User: Which surface of human CPPED1, a serine/threonine-protein phosphatase, does this nanobody series cover?

Target sequence: MSAAEAGGVFHRARGRTLAAFPAEKESEWKGPFYFILGADPQFGLIKAWSTGDCDNGGDEWEQEIRLTEQAVQAINKLNPKPKFFVLCGDLIHAMPGKPWRTEQTEDLKRVLRAVDRAIPLVLVSGNHDIGNTPTAETVEEFCRTWGDDYFSFWVGGVLFLVLNSQFYENPSKCPSLKQAQDQWLDEQLSIARQRHCQHAIVFQHIPLFLESIDEDDDYYFNLSKSTRKKLADKFIHAGVKVVFSGHYHRNAGGTYQNLDMVVSSAIGCQLGRDPHGLRVVVVTAEKIVHRYYSLDELSEKGIEDDLMDLIKKK

Starting nanobody: QVQLQESGGGLVQPGGSLRLSCAASGFEFDYHWMSWVRQAPGEGREWVSGISQKGEYKYYADSVKGRFTIARDNVKNTLYLLMDSLKSDDTAVYYCARLDYDGWTFDSWGQGTQVTVSS

The two are predicted to dock like this:
């Protein structure tokens, strides 16, 4: 870890791993535990959406700042503390090369520095963070700014995989990078099968599907039918139980065989009726239980007793 | 099936006020961001103001900030624009527009209502 990284909130993923969770300390079951999932703070989108011009950078993001600050404060109040806070992509709105990207990035970093230092951040790349058609340059910029675009880590005997899902949407300008992730992913899934981990969980920005594996291709909000089926089959064969995603700015999901696809709504701009919110994910020896909370509800009331009982169960 | 009908335009002197209304039908009004967009003679369309599904977020173009107020009544399915301190540059046809639920552009428009600011 560089001197700059040692002084910051961000335990940046490097070398396809996350130093906050050394594998030698986390490879055996130590649950129950929980983590917090947020998605799509996407500084700049709310105004860009209101103008009908989402292809530009978005020149105002004061509301996203307030919402993300509210999310951070809600997380900081939680007791016991969550094991980590994952942001499931679209950290900012301005795509590579668009105006306001630097300013949005600096503001999000400032807001995230307020996260309790005992709570590691896990950052997932979204299409706005690396571009709809990523290149080696846009991926490198993301990695310099936030850390690796794909990596794995262990928490209490559970394998977590973070994927760059844009490689599955459009790898046309970076096919060797997609190939590298594919090879790495096959290796990680082999590890999951061989070590009989308690659970395996995937984070990726783009959902495999929104409701059903057999649904029509959306060409933006889901992965193509052939791609999502291939990935889902790989995940199922390796014992992955759930994929968590953002991107849709609405709660959605479904089950394909033993695999749950969970699409979590946004901290930032809502495209449907869901409140701005966070998802509490509780991991027990037997199952993974999750629930979406509005920021207000989580701030005012904390985690509901049934979930808290699971967290404290021995 | 989607219908948006603007009203409330007219001729007004500089410094005056107008209140525009947009009656909406044929869709679930409270599921959609709504906007006002204007078009001055010989110019392209200019976004004026937008409002979230429940009215919790309101945005304005710099040219109208502080002078215009957007509001919605989800019981009456009506969008409003209160225009104060009108200037000659505000002369335009004002359109009510529905934002595409899947998020890329305005997918439904009203016929527009003319606002003319002149002495």
């Amino acid at each position: 870890m560089s001197a700059a990284e040692a002084g910051g909130v961000f335990h940046r993923a490097r070398g396809r791993t996350l130093a906050a969770f050394p594998a030698e300390k986390e490879s055996e079951w130590k649950g129950p535990f929980y983590f917090i999932l947020g998605a799509d703070p996407q500084f700049g989108l709310i105004k860009a959406w209101s103008t009908g011009d989402c292809d530009n950078g978005g020149d105002e993001w004061e509301q996203e700042i307030r919402l993300t600050e509210q999310a951070v404060q809600a997380i900081n109040k939680l007791n016991p503390k969550p094991k980590f806070f994952v942001l499931c992509g679209d950290l900012i709105h301005a795509m590579p090369g668009k105006p306001w990207r630097t300013e949005q990035t600096e503001d999000l970093k400032r807001v995230l520095r307020a996260v309790d230092r005992a709570i590691p951040l896990v950052l997932v790349s979204g299409n706005h963070d690396i571009g709809n058609t990523p290149t080696a340059e846009t991926v490198e910029e993301f990695c310099r700014t936030w850390g690796d675009d794909y990596f794995s880590f262990w928490v209490g005997g559970v394998l977590f995989l973070v994927l760059n899902s844009q490689f599955y949407e459009n790898p046309s300008k970076c096919p060797s990078l997609k190939q590298a992730q594919d090879q790495w992913l096959d290796e990680q899934l082999s590890i999951a099968r061989q070590r009989h981990c308690q659970h395996a969980i995937v984070f990726q920005h783009i959902p495999l599907f929104l409701e059903s594996i057999d649904e029509d291709d959306d060409y933006y909000f889901n992965l193509s039918k052939s791609t999502r089926k291939k990935l889902a089959d790989k995940f199922i064969h390796a014992g992955v139980k759930v994929v968590f995603s953002g991107h849709y700015h609405r709660n959605a999901g479904g089950t394909y065989q033993n695999l749950d696809m969970v699409v979590s709504s946004a901290i930032g701009c809502q495209l449907g009726r869901d409140p701005h919110g966070l998802r509490v994910v509780v991991v027990t020896a037997e199952k993974i239980v999750h629930r979406y909370y509005s920021l207000d509800e989580l701030s005012e009331k904390g985690i509901e007793d049934d979930l808290m009982d699971l967290i404290k169960k021995k | 099936q989607v219908q948006l009908q603007e009203s409330g335009g007219g001729l007004v002197q500089p410094g005056g006020s107008l209140r525009l209304s947009c009656a909406a039908s044929g869709f679930e009004f409270d599921y959609h961001w709504m906007s006002w967009v204007r078009q001055a003679p010989g110019e392209g369309r200019e976004w004026v103001s937008g409002i979230s599904q429940k009215g919790e977020y309101k945005y304005y173009a710099d040219s109208v900030k502080g002078r215009f107020t957007i509001a919605r009544d989800n019981v009456k399915n009506t969008l409003y624009l209160l225009m104060d301190s009108l200037k000659s540059d505000d002369t335009a046809v004002y359109y009510c527009a529905r934002l595409d639920y899947d998020g890329w552009t305005f997918d439904s428009w009203g016929q527009g209502t003319q606002v003319t600011v002149s002495s």

Advisor: The modelled site combines helical stretches of the target, around Leu45 to Thr51 and Gln63 to Leu67, with loops that include Asp218 to Phe221, Arg250, and Gln270 to His276. Numbering runs sequentially along each chain, with no antibody scheme. All structures and binding outcomes here are computed, and none has been tested experimentally.

User: Is the Gly103 to Trp variant, in the binder's CDR3, an improvement over the start?

Advisor: The start has no reliable placement on the target, so Gly103 has no contacts to assign. No, predicted binding is about on par, and the start remains the running best. Trp103 finds no lasting contact with the target, which may be why so much added aromatic surface makes so little difference.

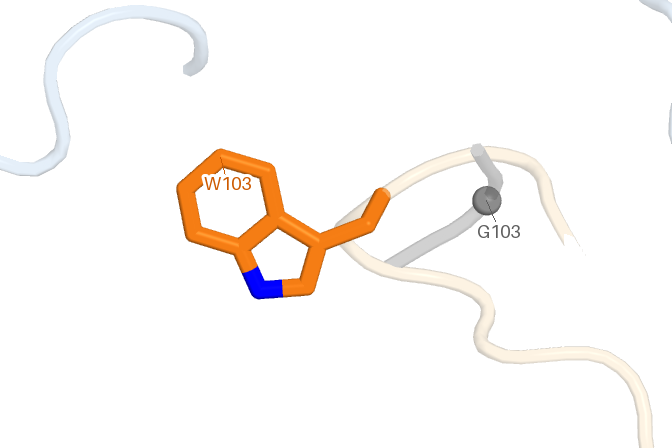
Gly103 to Trp, with the old binder laid onto the new pose, the old residue gray and the new one orange; target residues, blue in close-ups, are too distant to appear here. Here and below, any dashes link polar atoms that lie close in one sampled model; the description keeps to bonds found in a majority of the models.

User: Rate Asp100 to Tyr, also in CDR3: helps, hurts, or neutral?

Advisor: Asp100 likewise has no dependable contacts in the start. The substitution helps predicted binding, and Tyr100 is carried forward in the running best. The new ring only grazes target Trp49, too little to explain the gain. Removing a negative charge or changing the loop's shape might contribute.

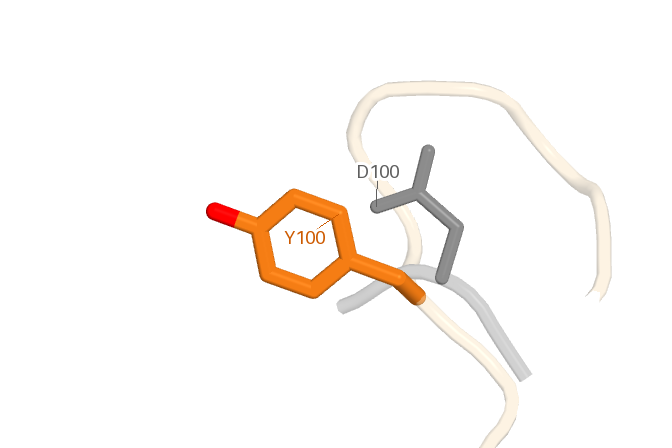
Asp100 to Tyr in the binder, with no target residue near enough to draw.

User: Is Gly50 to Asn, in CDR2, likely to hurt the interaction?

Advisor: Binder Gly50 lightly brushes the target's Ser50, which happens to share its number. Yes, the substitution is predicted to hurt badly, so glycine stays. The variant has no reliable bound position. With the target already close to a residue that lacks a side chain, there may be too little room for asparagine's amide.

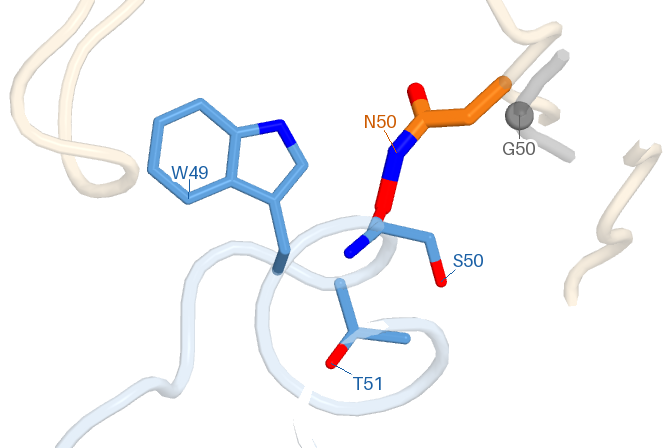
Binder Gly50 to Asn, beside target Trp49, Ser50 and Thr51.

User: After Tyr101 to Asp in CDR3, does binding go down?

Advisor: Tyr101 rests against target Trp49, Phe221 and Leu271. Yes, predicted binding drops sharply, and the running best keeps its tyrosine. No convincing complex emerges with Asp101. A short, charged side chain is probably a poor replacement for a ring among these hydrophobic neighbours, since burying a carboxylate means stripping away its water.

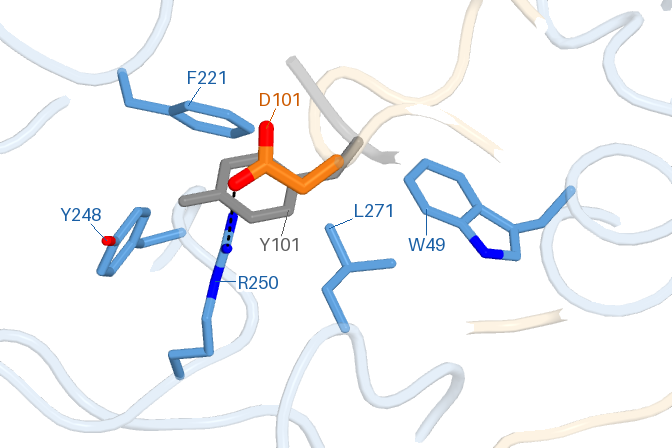
Binder Tyr101 to Asp, with target Trp49, Phe221, Tyr248, Arg250 and Leu271.

User: Would Tyr31 to Lys, in CDR1, make the binder better?

Advisor: Tyr31 lies against target Gly272 and Arg273. Probably not; it looks far worse in the prediction and is set aside. The binder's placement becomes uncertain, so no new contacts can be read. Lysine gives up a flat packing surface and would bring a positive charge near Arg273, and either could be costly.

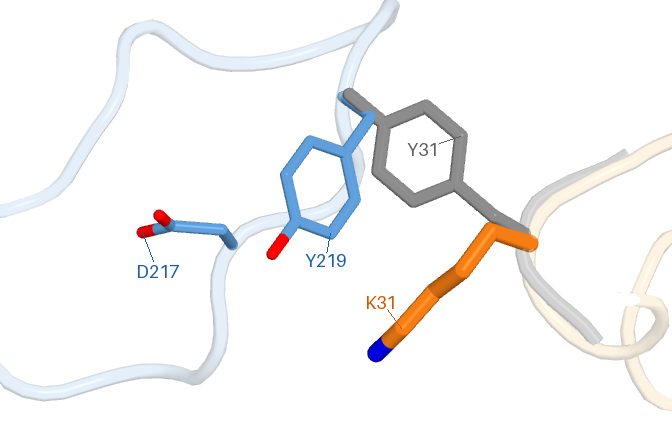
Tyr31 to Lys, with the old binder laid onto the new pose and target Asp217 and Tyr219 drawn.

User: Would the Asp30 to Glu variant, in CDR1, hurt the binder's grip?

Advisor: Asp30 forms a salt bridge with target Arg273. Yes, it is expected to weaken binding greatly, so Asp30 stays. The variant has no trustworthy docking arrangement. Glutamate keeps the charge and adds just one methylene, which suggests that the acid's reach, or its fit within the loop, matters as well as its charge.

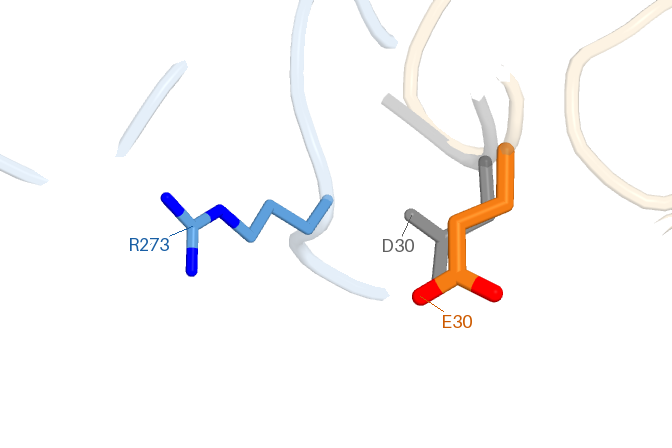
Binder Asp30 to Glu, with target Arg273.

User: Is the Glu28 to Trp variant, in the same loop, an improvement over the running best?

Advisor: Glu28 both leans on target Arg273 and forms a salt bridge with it. No, this is a large predicted step backward, and it is dropped. The model cannot place the Trp28 binder with confidence. Tryptophan can stack on arginine, but here that apparently cannot replace the charge pairing.

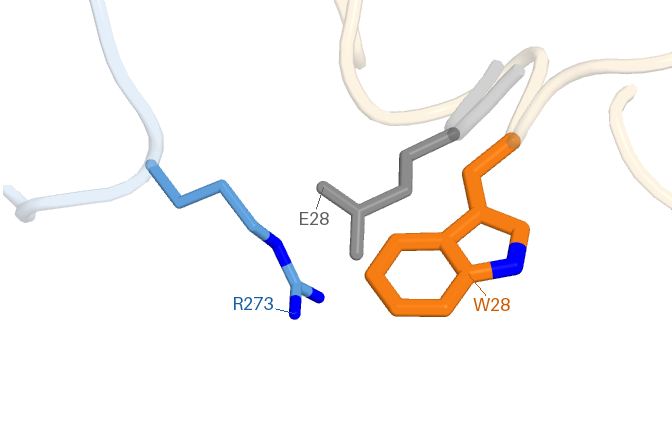
Binder Glu28 to Trp, with target Arg273.

User: Rate Gly50 to Ser, in CDR2: helps, hurts, or neutral?

Advisor: Binder Gly50 still makes only glancing contact with target Ser50. The substitution helps predicted binding and joins Tyr100 in the running best. The new serine sits against target Ser50 and hydrogen-bonds to its backbone, while binder Tyr57 gains contact with target Ile46. Serine seems small enough to fit where asparagine does not, while offering a hydroxyl that glycine lacks.

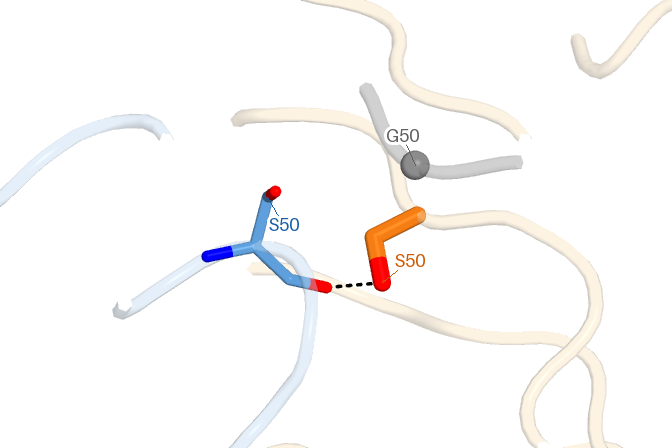
Binder Gly50 to Ser, with the target's own Ser50.

User: Is Tyr101 to Lys, in CDR3, likely to hurt the interaction?

Advisor: In the running best, Tyr101 now contacts target Arg250 and Leu271 and hydrogen-bonds to the Leu271 backbone. Yes, the predicted harm is severe, and Tyr101 stays. The lysine variant has no well-defined position on the target. Repulsion from Arg250 may play a part, but aspartate fares very poorly too, which points to a broader cost of trading this ring for a charge.

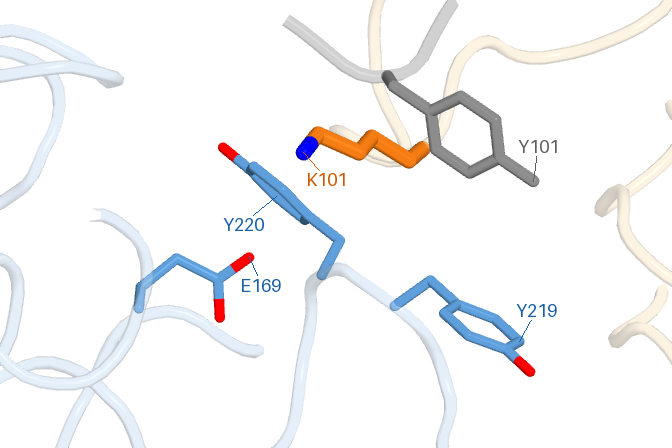
Tyr101 to Lys, with the old binder laid onto the new pose and target Glu169, Tyr219 and Tyr220 drawn.

User: After Tyr101 to Ser, does binding go down?

Advisor: The tyrosine starts with the same contacts to target Arg250 and Leu271, including the backbone hydrogen bond. Yes, computed binding goes down, leaving the running best unchanged. Ser101 only skims target Trp49, Arg250 and Leu271. Binder Trp104 gains contact with target Tyr220, while the binder's framework Trp47 loses its packing against target Ser50. A small neutral residue seems less disruptive here than a charged one, but probably cannot fill the ring's space.

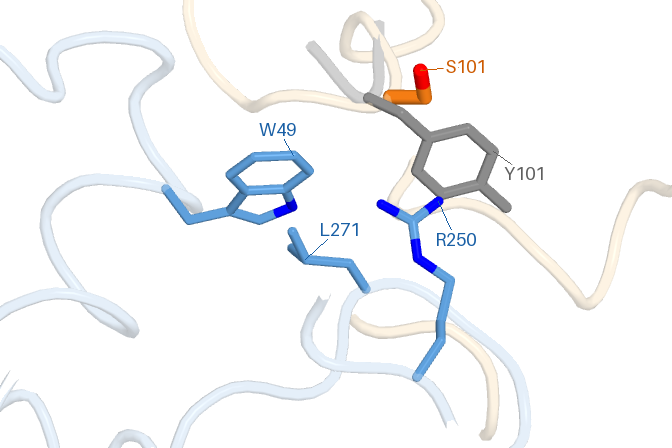
Binder Tyr101 to Ser, with target Trp49, Arg250 and Leu271.

User: Would Asp102 to His, in CDR3, make the binder better?

Advisor: Asp102 has no consistent contact with the target. Probably, yes: predicted binding is far better, and His102 joins Ser50 and Tyr100 in the running best. The histidine hydrogen-bonds to target Asp218 and rests against Phe221. Elsewhere, binder Tyr57 gains a hydrogen bond to target Arg66 and loses its packing against Ile46, binder Leu99 meets target Ser50, and binder Trp104 meets target Leu45.

An aspartate is plausibly repelled by Asp218, whereas histidine offers both a hydrogen-bond donor for the acid and a ring for the neighbouring aromatic.

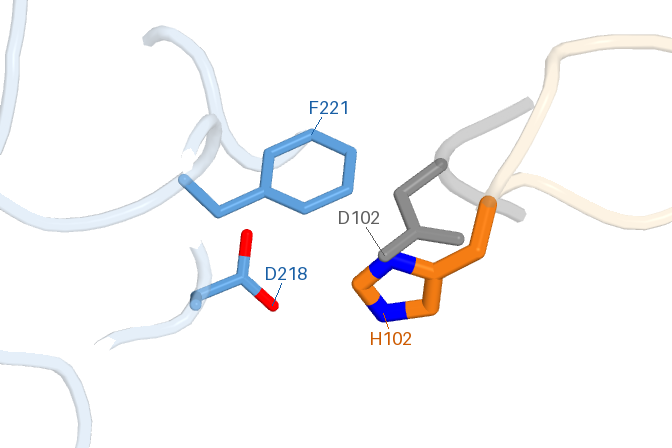
Binder Asp102 to His, with target Asp218 and Phe221.

User: Would the Tyr31 to Gln variant, in CDR1, hurt the binder's grip?

Advisor: Tyr31 now lies across target Arg250, Gly272 and Arg273. Yes, it is predicted to weaken binding, so the tyrosine is kept. Gln31 retains packing only with Arg273. Binder Asp30 gains packing against that arginine, and binder Tyr57 loses its packing against target His276. Together with the lysine result, this suggests that a broad ring covers the patch better than a flexible polar chain.

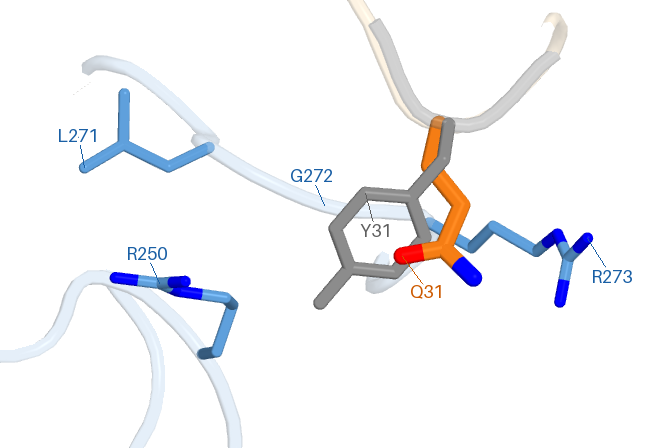
Binder Tyr31 to Gln, with target Arg250, Leu271, Gly272 and Arg273.

User: Is the Tyr57 to Ile variant, in CDR2, an improvement over the running best?

Advisor: Tyr57 sits against target Gln63 and His276 and hydrogen-bonds to Arg66 and His276. No, the prediction is a step backward, and Tyr57 stays. Ile57 keeps only the Gln63 contact. Binder Asp30 and Gln53 gain packing against target Arg273 and Gly272, respectively, while binder Trp47 loses it against target Ser50. Isoleucine is shorter and its side chain cannot hydrogen-bond, which likely suits this polar patch poorly.

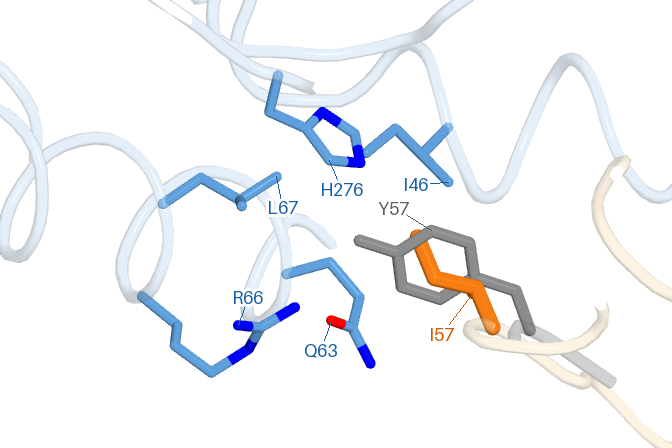
Binder Tyr57 to Ile, with target Ile46, Gln63, Arg66, Leu67 and His276.

User: Rate Glu28 to Tyr, in CDR1: helps, hurts, or neutral?

Advisor: Glu28 holds a salt bridge to target Arg273. The substitution hurts predicted binding greatly and is not kept. Tyr28 makes no stable target contact. Binder Tyr31 also loses its packing with target Arg250 and Gly272, and binder Tyr57 its hydrogen bond to target Arg66, although binder Asp30 and Gln53 settle against target Arg273 and Gly272, respectively. As with tryptophan here, the likely cause is the missing charge pair, which may help position the surrounding interface.

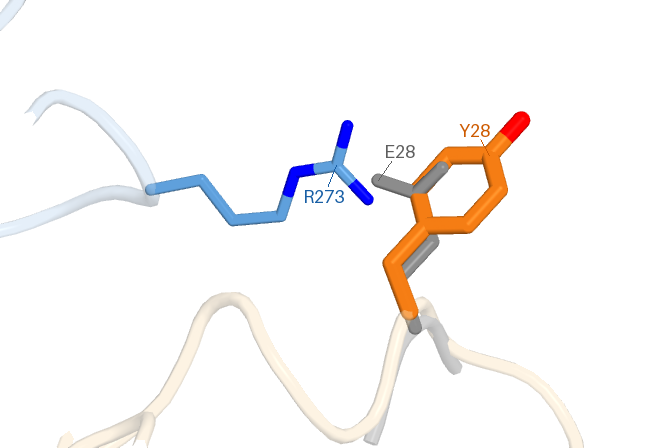
Binder Glu28 to Tyr, with target Arg273.

User: Which design is best overall?

Advisor: It is the variant combining Gly50 to Ser, Asp100 to Tyr and Asp102 to His. It has a confidently modelled interface and is predicted to bind far better than the start.

Its sequence is: QVQLQESGGGLVQPGGSLRLSCAASGFEFDYHWMSWVRQAPGEGREWVSSISQKGEYKYYADSVKGRFTIARDNVKNTLYLLMDSLKSDDTAVYYCARLYYHGWTFDSWGQGTQVTVSS

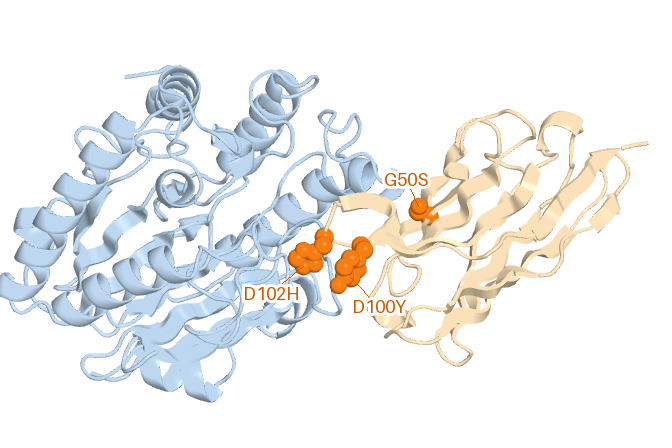
The whole final complex, with the target pale blue, the binder pale orange and the side chains that differ from the start as orange spheres.

User: What does this target want from a binder?

Advisor: In CDR1, the predictions favor acids facing target Arg273, specifically Glu28 and the short Asp30, with the Tyr31 ring spanning target Arg250, Gly272 and Arg273. In CDR2, they favor a small hydrogen-bonding serine at position 50 and a Tyr57 that reaches target Arg66 and His276. In CDR3, they favor Tyr101 against target Phe221, Arg250 and Leu271, and His102 beside target Asp218 and Phe221. Tyrosine is also preferred to aspartate at binder position 100, though its contacts do not show why.

Binder Trp33, Trp47, Tyr59, Leu99, Trp104 and Phe106 cover the target stretch from Leu45 to Cys54 in the model, but no variant tests them individually.

The predictions argue against aromatics at binder position 28, a longer acid at 30, asparagine at 50 and aspartate at 102. They also disfavor giving up the tyrosine rings at 31, 57 and 101, where every replacement tried lowers computed binding.